Fitting a Minibinder to the Bacterial Toxin RelE

The site on RelE, an addiction module toxin, poses a problem of mixed chemistry. Its helices and strands expose hydrocarbon surface beside acidic and basic side chains, so a binder must cover greasy patches without stranding charges away from water.

The target sequence is: MEVYFFDDAVERFIDSHDKGIQTKIGRMLVLLERYGNQIGLPYSKKVGKDLFEIRIKGSIEVRIFYTFRRNRIVLLHGFIKKSQKIPKKELEVAADKLNRLV

The starting design, a helical minibinder of 77 residues, is: DPQEPYVRFMIRFLSNNRGEFAGDPELIEAMLHVIKSLERVAKKNLGESPEYKKYFDELKEFEKDMEKALKKLKEKQ

A model of the two together, with the target as the first chain:
Amino acid sequence: MEVYFFDDAVERFIDSHDKGIQTKIGRMLVLLERYGNQIGLPYSKKVGKDLFEIRIKGSIEVRIFYTFRRNRIVLLHGFIKKSQKIPKKELEVAADKLNRLV
Amino acid sequence: DPQEPYVRFMIRFLSNNRGEFAGDPELIEAMLHVIKSLERVAKKNLGESPEYKKYFDELKEFEKDMEKALKKLKEKQ
């Protein structure tokens, strides 16, 4: 199943991290492309209708929201999780991008 | 092109982690699956920009390296 980024903001977010975090993201994207939604917990979690998250643990906690669209995986929005709860604004950004997909 | 940023990142990921996968045949096979998928994307888009020819050539080299690593692991059996 092919993976692509919704926009350049996703790429810039990923590029803003050190090599260690980028390596963990890359390994997760390999699994996501090969297995799709079968990747499951602890690596991925459904967070809303048609909305999923990838979980990256390391020196910081990274979350990347994604969806499935026409047999493709679309990465929508990434953020650094600094608290126990995901901020509503991060979900709103991802949901807005999801609604703009055709 | 909406696919180019993903292709660009995955090539950087492969380049930065060259040789780090050599001990795990299941991981190498997953990597080969992804490399071949990326080759198809690059080949489909060769007319879109000169970067896609460069990506395709690099992906072919990664494929060759991963196939050699996998063959060596099977020979140690």

All structures here, and every rise or fall in binding, are computed predictions that no experiment has checked. Each variant is made from the best design so far and compared with it, and every mutation is in the binder.

Problem: Binder Asp1 has no steady target contact, while Val34, in the second helix, rests against target Val30 and Glu33. What do D1N and V34S do?

Solution: They give a predicted gain, and both are carried forward. Ser34 hydrogen-bonds to target Glu33, while Asn1 still has no steady partner. A hydroxyl plausibly suits that carboxylate better than a methyl does, though contacts near the binder's N-terminus also shift, so credit is uncertain.

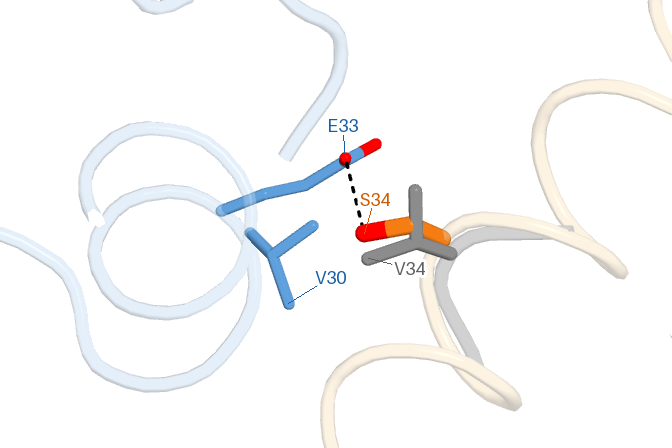
V34S beside target Val30 and Glu33, with the old side chain gray, the new one orange and target residues blue. Here and below, any dashes link polar atoms that lie close in one sampled model; the text follows the consensus of the predictions, so the two can differ.

Problem: Binder Asn16, in the first helix, meets target Lys19 through packing and a backbone hydrogen bond, and Met31 lies against target Val30. How does N16D with M31P fare?

Solution: This variant is a poorer predicted binder. Both positions keep their contacts, but binder Phe21 and Ala30 lose packing. Proline lacks the amide hydrogen a helix needs and may distort the second helix.

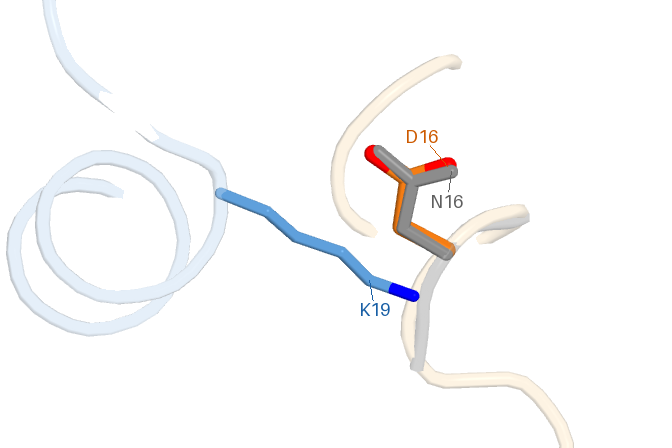
N16D with target Lys19.

Problem: Binder Asn17 packs against and hydrogen-bonds to target Thr23, and Ala30 touches target Val30 and Arg34. What follows from N17E and A30L?

Solution: The result is a predicted loss. Leu30 keeps alanine's partners, while Glu17 trades the hydrogen bond for a salt bridge to target Arg27. An exposed ion pair may be poor compensation, although neither mutation is tested alone.

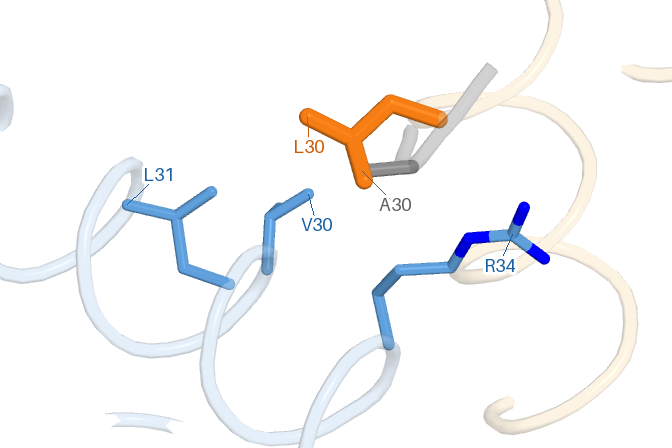
A30L with target Val30, Leu31 and Arg34.

Problem: Binder Phe9, in the first helix, nestles among target Phe5, Ile14, Gln22, Ile25, Gly26 and Leu29. What happens with F9I, plus A30E at the alanine beside target Val30 and Arg34?

Solution: A large predicted loss follows. Ile9 touches only target Phe5, Glu11 and Ile14, and Glu30 forms a salt bridge with target Arg34 but leaves Val30. A short, branched side chain probably cannot fill the ring's hollow.

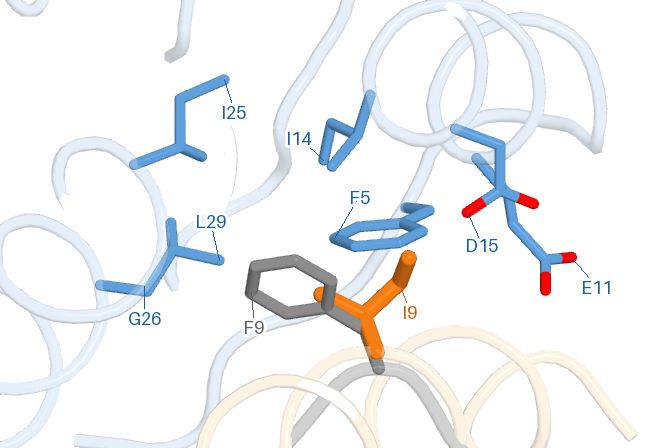
F9I with target Phe5, Glu11, Ile14, Asp15, Ile25, Gly26 and Leu29.

Problem: One turn beyond Phe9 and its hollow, binder Phe13 covers target Thr23, Gly26 and Arg27. How do F9M and F13L compare?

Solution: They make a poorer predicted binder. Met9 reaches only target Phe5 and Ile14, and Leu13 meets Gln22 and Gly26. Both remain hydrophobic, which suggests that shape matters: flat rings can spread over the opening that glycine leaves on the target helix.

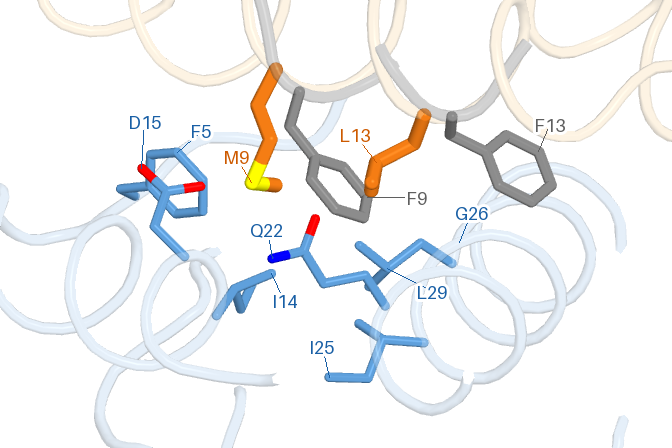
F9M and F13L with target Phe5, Ile14, Asp15, Gln22, Ile25, Gly26 and Leu29.

Problem: Binder Phe21 leans on target Arg27, and Ala30 on target Val30 and Arg34. What is the effect of F21L and A30F?

Solution: Predicted binding falls. Leu21 only grazes target Arg27, while Phe30 reaches Leu31, Arg34 and Tyr35 but misses Val30. Either the reduced cover on the arginine or an awkwardly large ring at position 30 could be responsible.

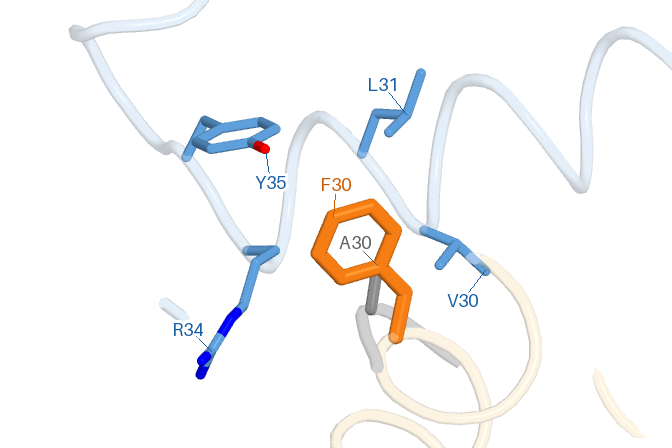
A30F with target Val30, Leu31, Arg34 and Tyr35.

Problem: Binder Phe13 spans target Thr23, Gly26 and Arg27, and His33, in the second helix, touches target Glu33 and Arg34. What comes of F13L with H33Y?

Solution: The pair brings a predicted loss. Tyr33 adds a hydrogen bond to the backbone of target Met1, but Leu13 misses Arg27, and binder Phe9 slips from target Gln22, Ile25 and Leu29. The ring at position 13 may help seat its neighbor.

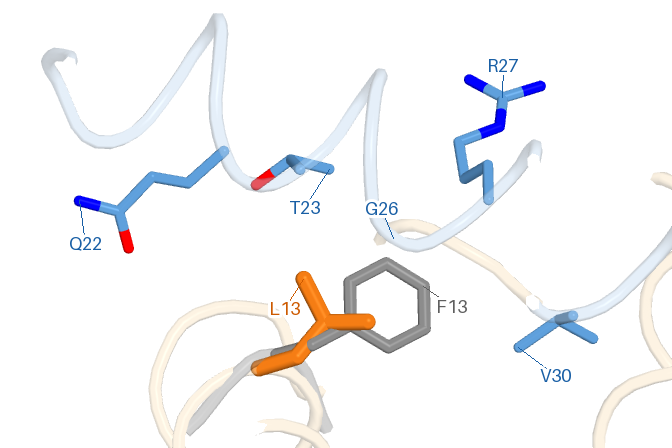
F13L with target Gln22, Thr23, Gly26, Arg27 and Val30.

Problem: Consider F13Y, at the ring over target Thr23, Gly26 and Arg27, with A30F, beside target Val30 and Arg34. How does this variant fare?

Solution: It is a much poorer predicted binder. Both positions keep their partners, and Phe30 adds a backbone hydrogen bond to target Arg34, so local contacts do not explain the drop. Added bulk may shift the binder, since its Tyr6 and Asn16 lose hydrogen bonds to target Glu33 and Lys19.

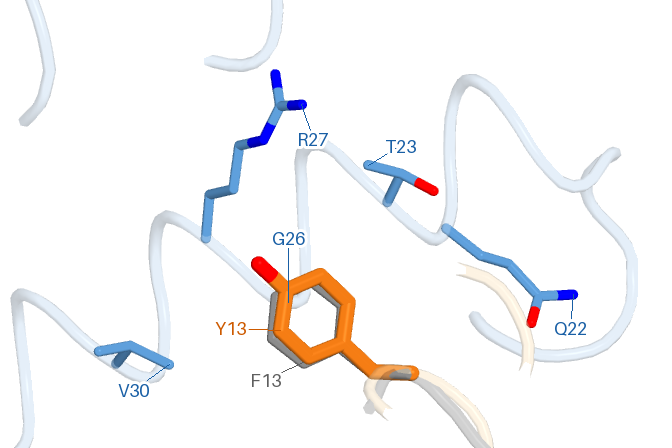
F13Y with target Gln22, Thr23, Gly26, Arg27 and Val30.

Problem: Binder Asn16 contacts target Lys19, and Leu27, in the second helix, rests on target Arg27. What do N16A and L27E do?

Solution: Predicted binding is about unchanged, and neither is kept. Ala16 preserves the packing and backbone hydrogen bond, suggesting that the side-chain amide is dispensable. Glu27 replaces packing with a salt bridge to target Arg27, apparently an even trade.

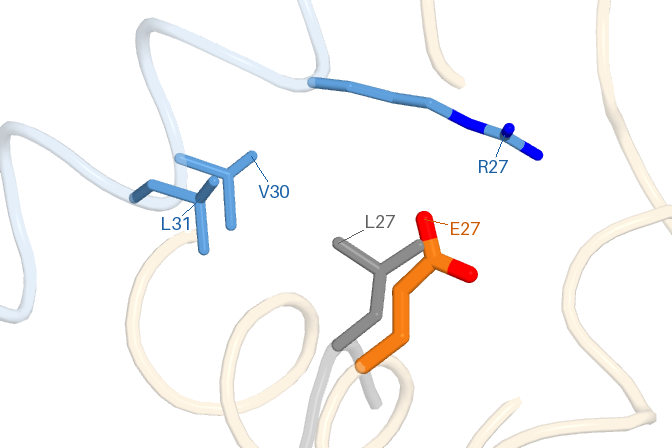
L27E with target Arg27, Val30 and Leu31.

Problem: Binder Gln3 touches target Glu2 and Tyr4 and hydrogen-bonds to the backbone of Val3, while binder Ala30 meets target Val30 and Arg34. What results from Q3D with A30L?

Solution: This is a better predicted binder, and both mutations are carried forward. Asp3 forms a salt bridge with target Arg72, and Leu30 extends its packing to Leu31. Charge pairing and fuller hydrophobic cover could both help, but A30L also appeared in a predicted loss, so it cannot take sole credit.

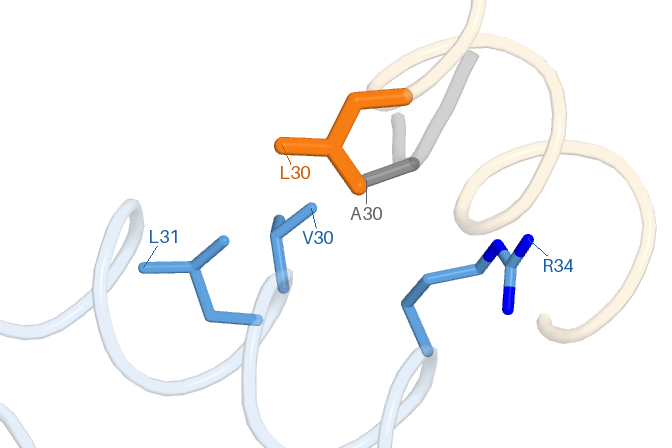
A30L with target Val30, Leu31 and Arg34.

Problem: Binder Phe21 now only brushes target Arg27, and Met31 lies against target Val30. What changes with F21Q and M31W?

Solution: There is no clear predicted gain or loss, so both are dropped. Gln21 has no steady partner, and Trp31 hardly reaches target Val30. Binder Phe13 now touches that valine, perhaps making up the difference.

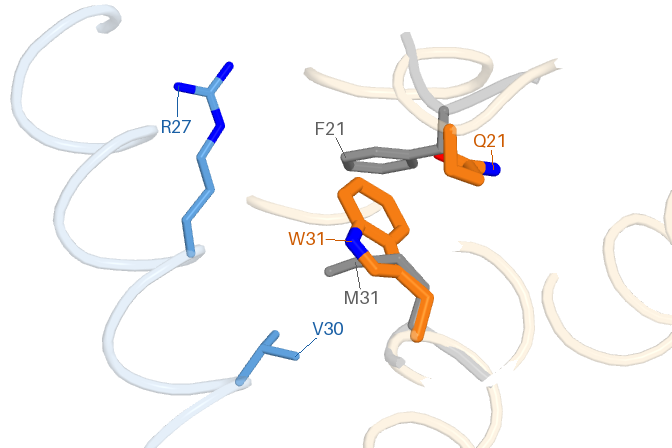
M31W and F21Q with target Arg27 and Val30.

Problem: Binder His33 sits against target Arg34, while Tyr52, in the third helix, has no steady target contact. How does H33Y with Y52F fare?

Solution: The prediction stays level, and neither is retained. Tyr33 packs against the same arginine, and Phe52 also lacks a partner. Tyrosine seems tolerated at position 33, pointing to F13L as the likelier cause of their earlier joint loss.

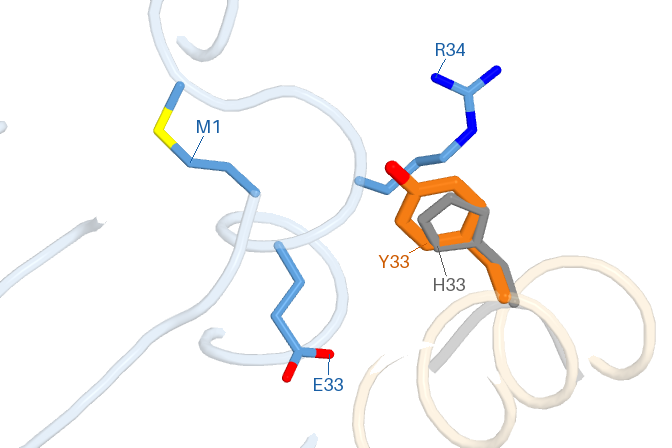
H33Y with target Met1, Glu33 and Arg34.

Problem: Binder Arg8, in the first helix, forms a salt bridge with target Glu11, and Leu38, in the second, skims target Glu33. What do R8Y and L38I do?

Solution: They cause a large predicted loss. Tyr8 scarcely meets target Glu11, Ile38 remains marginal, and binder Leu30 leaves target Val30. The broken salt bridge is the likeliest cause, since tyrosine offers the glutamate no countercharge.

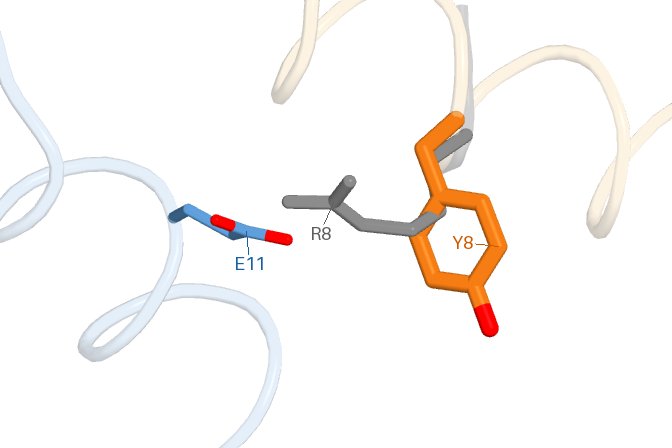
R8Y with target Glu11.

Problem: Binder Asn16 lies against target Lys19, and His33 against target Arg34. What is the outcome of N16G and H33F?

Solution: Predicted binding holds roughly steady, and both are set aside. Gly16 loses the packing but keeps the backbone hydrogen bond, which needs no side chain. Phe33 touches target Glu33 and Arg34, suggesting that different rings can serve here.

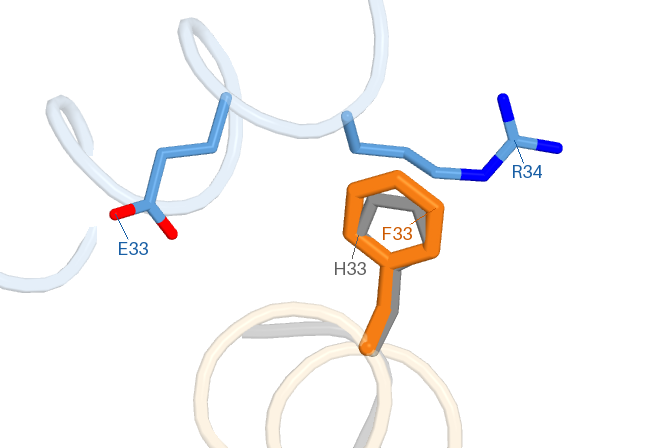
H33F with target Glu33 and Arg34.

Problem: Binder Tyr6, in the first helix, packs against target Val3, Tyr4, Phe5, Leu29 and Glu33, also hydrogen-bonding to that glutamate. What happens with Y6R, plus N16W beside target Lys19?

Solution: The predicted loss is large. Arg6 holds target Val3 and Phe5, with a hydrogen bond to the Val3 backbone, but gives up the rest. Trp16 packs against target Lys19 and Gln22 without the backbone hydrogen bond, and binder Asp3 loses its salt bridge. Arginine probably cannot match tyrosine's combination of ring and hydroxyl, though tryptophan may share the blame.

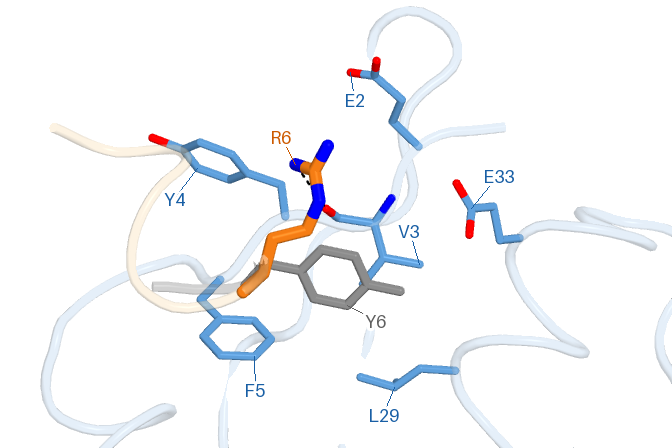
Y6R with target Glu2, Val3, Tyr4, Phe5, Leu29 and Glu33.

Problem: In the second helix, binder Ser37 just grazes target Glu2, as Leu38 does target Glu33. What follows from S37L and L38N?

Solution: Together they yield a predicted gain and are carried forward. Leu37 packs against target Met1, Glu2 and Glu33, and Asn38 hydrogen-bonds to Glu33. Each seems better matched to its surroundings, with leucine covering hydrocarbon and the amide serving the carboxylate, even though binder Lys44 now sits near the like-charged target Arg72.

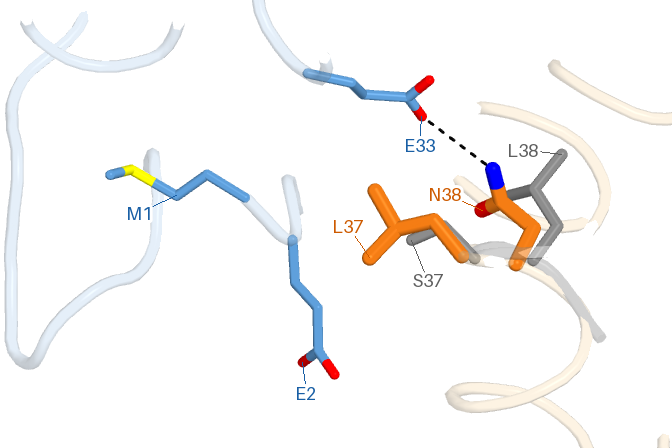
S37L and L38N with target Met1, Glu2 and Glu33.

Problem: Binder Pro5, early in the first helix, rests on target Phe5 and Glu11, while Leu70, in the third, has no steady target contact. How do P5G and L70V fare?

Solution: Predicted binding drops sharply. Gly5 hardly touches either partner, and Val70 makes no steady contact. Binder Asp3 loses its salt bridge to target Arg72, and Arg12 its hydrogen bond to target Gln22. Flexible glycine and a smaller residue at position 70 might together loosen the binder, but the contacts cannot separate their effects.

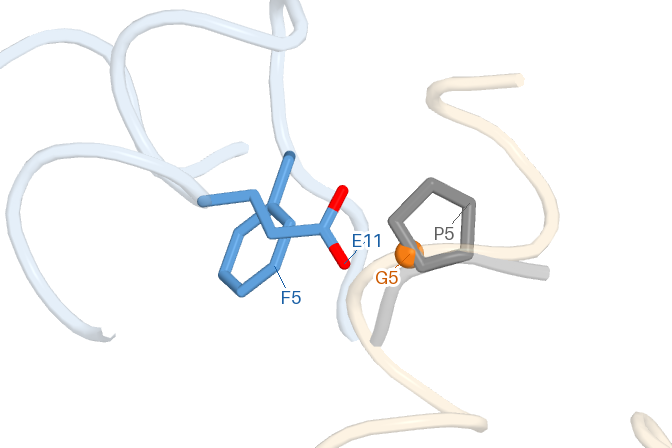
P5G with target Phe5 and Glu11.

Problem: What if P5G, at the proline against target Phe5 and Glu11, comes with N17E, at the asparagine hydrogen-bonded to target Thr23?

Solution: The variant is a far poorer predicted binder. Gly5 makes only faint contact, Glu17 abandons target Thr23 for a salt bridge with Arg27, and binder Asp3 and Arg12 lose the same links as before. Both variants containing N17E lose ground, suggesting that the asparagine's fit to threonine matters.

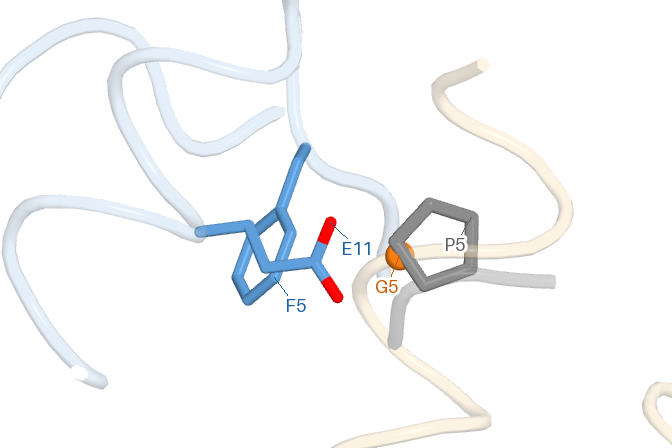
P5G with target Phe5 and Glu11.

Problem: Binder Lys44, in the second helix, forms a salt bridge with target Glu2 near target Arg72. What does K44R do alongside P5G, which removes the ring touching target Phe5 and Glu11?

Solution: Predicted binding is essentially unchanged, and neither is kept. Arg44 has lysine's partners, and Gly5 again makes little contact. Unless arginine compensates, losing proline is tolerable, so the earlier large losses probably depend on L70V and N17E, alone or combined with glycine.

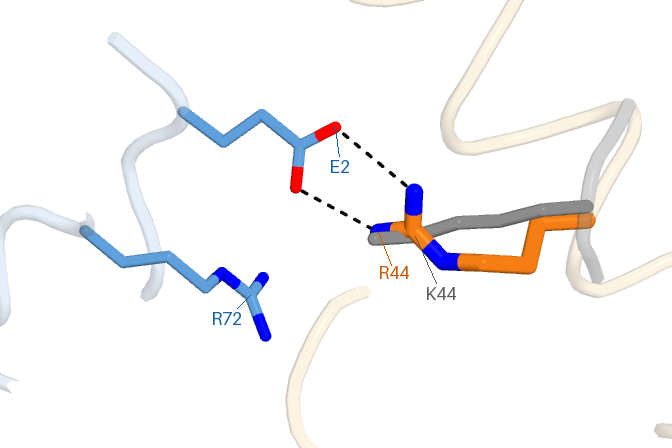
K44R with target Glu2 and Arg72.

The best design overall carries D1N, Q3D, A30L, V34S, S37L and L38N. It is a much better predicted binder than the start, with a confidently modelled interface.

Its sequence is: NPDEPYVRFMIRFLSNNRGEFAGDPELIELMLHSIKLNERVAKKNLGESPEYKKYFDELKEFEKDMEKALKKLKEKQ

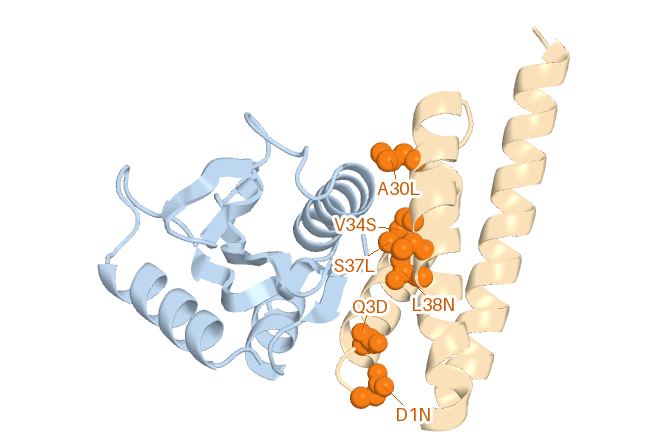
The final complex, with the target pale blue, the binder pale orange and side chains that differ from the start as orange spheres.

Although the mutations all come in pairs, the predictions favor a recognizable pattern. The binder's first helix supplies aromatic anchors: Tyr6 between the target's first strand and Glu33, and Phe9 and Phe13 around target Gly26. Polar partners flank them, with binder Asp3 facing target Arg72, Arg8 facing Glu11, and Asn17 facing Thr23. On the second helix, the predictions favor leucines at positions 30 and 37 for packing, and small hydrogen-bond donors at 34 and 38 for target Glu33. Binder position 16 tolerates small residues, and 33 accepts several rings.

The predictions argue against replacing the aromatic anchors, removing the positive charge at binder position 8, or placing glutamate at 17, phenylalanine at 30 or proline at 31. Shrinking binder Leu70 is also suspect. A new salt bridge does not by itself ensure a predicted gain on this target, so preserve the fit of the rings and match polar groups around them.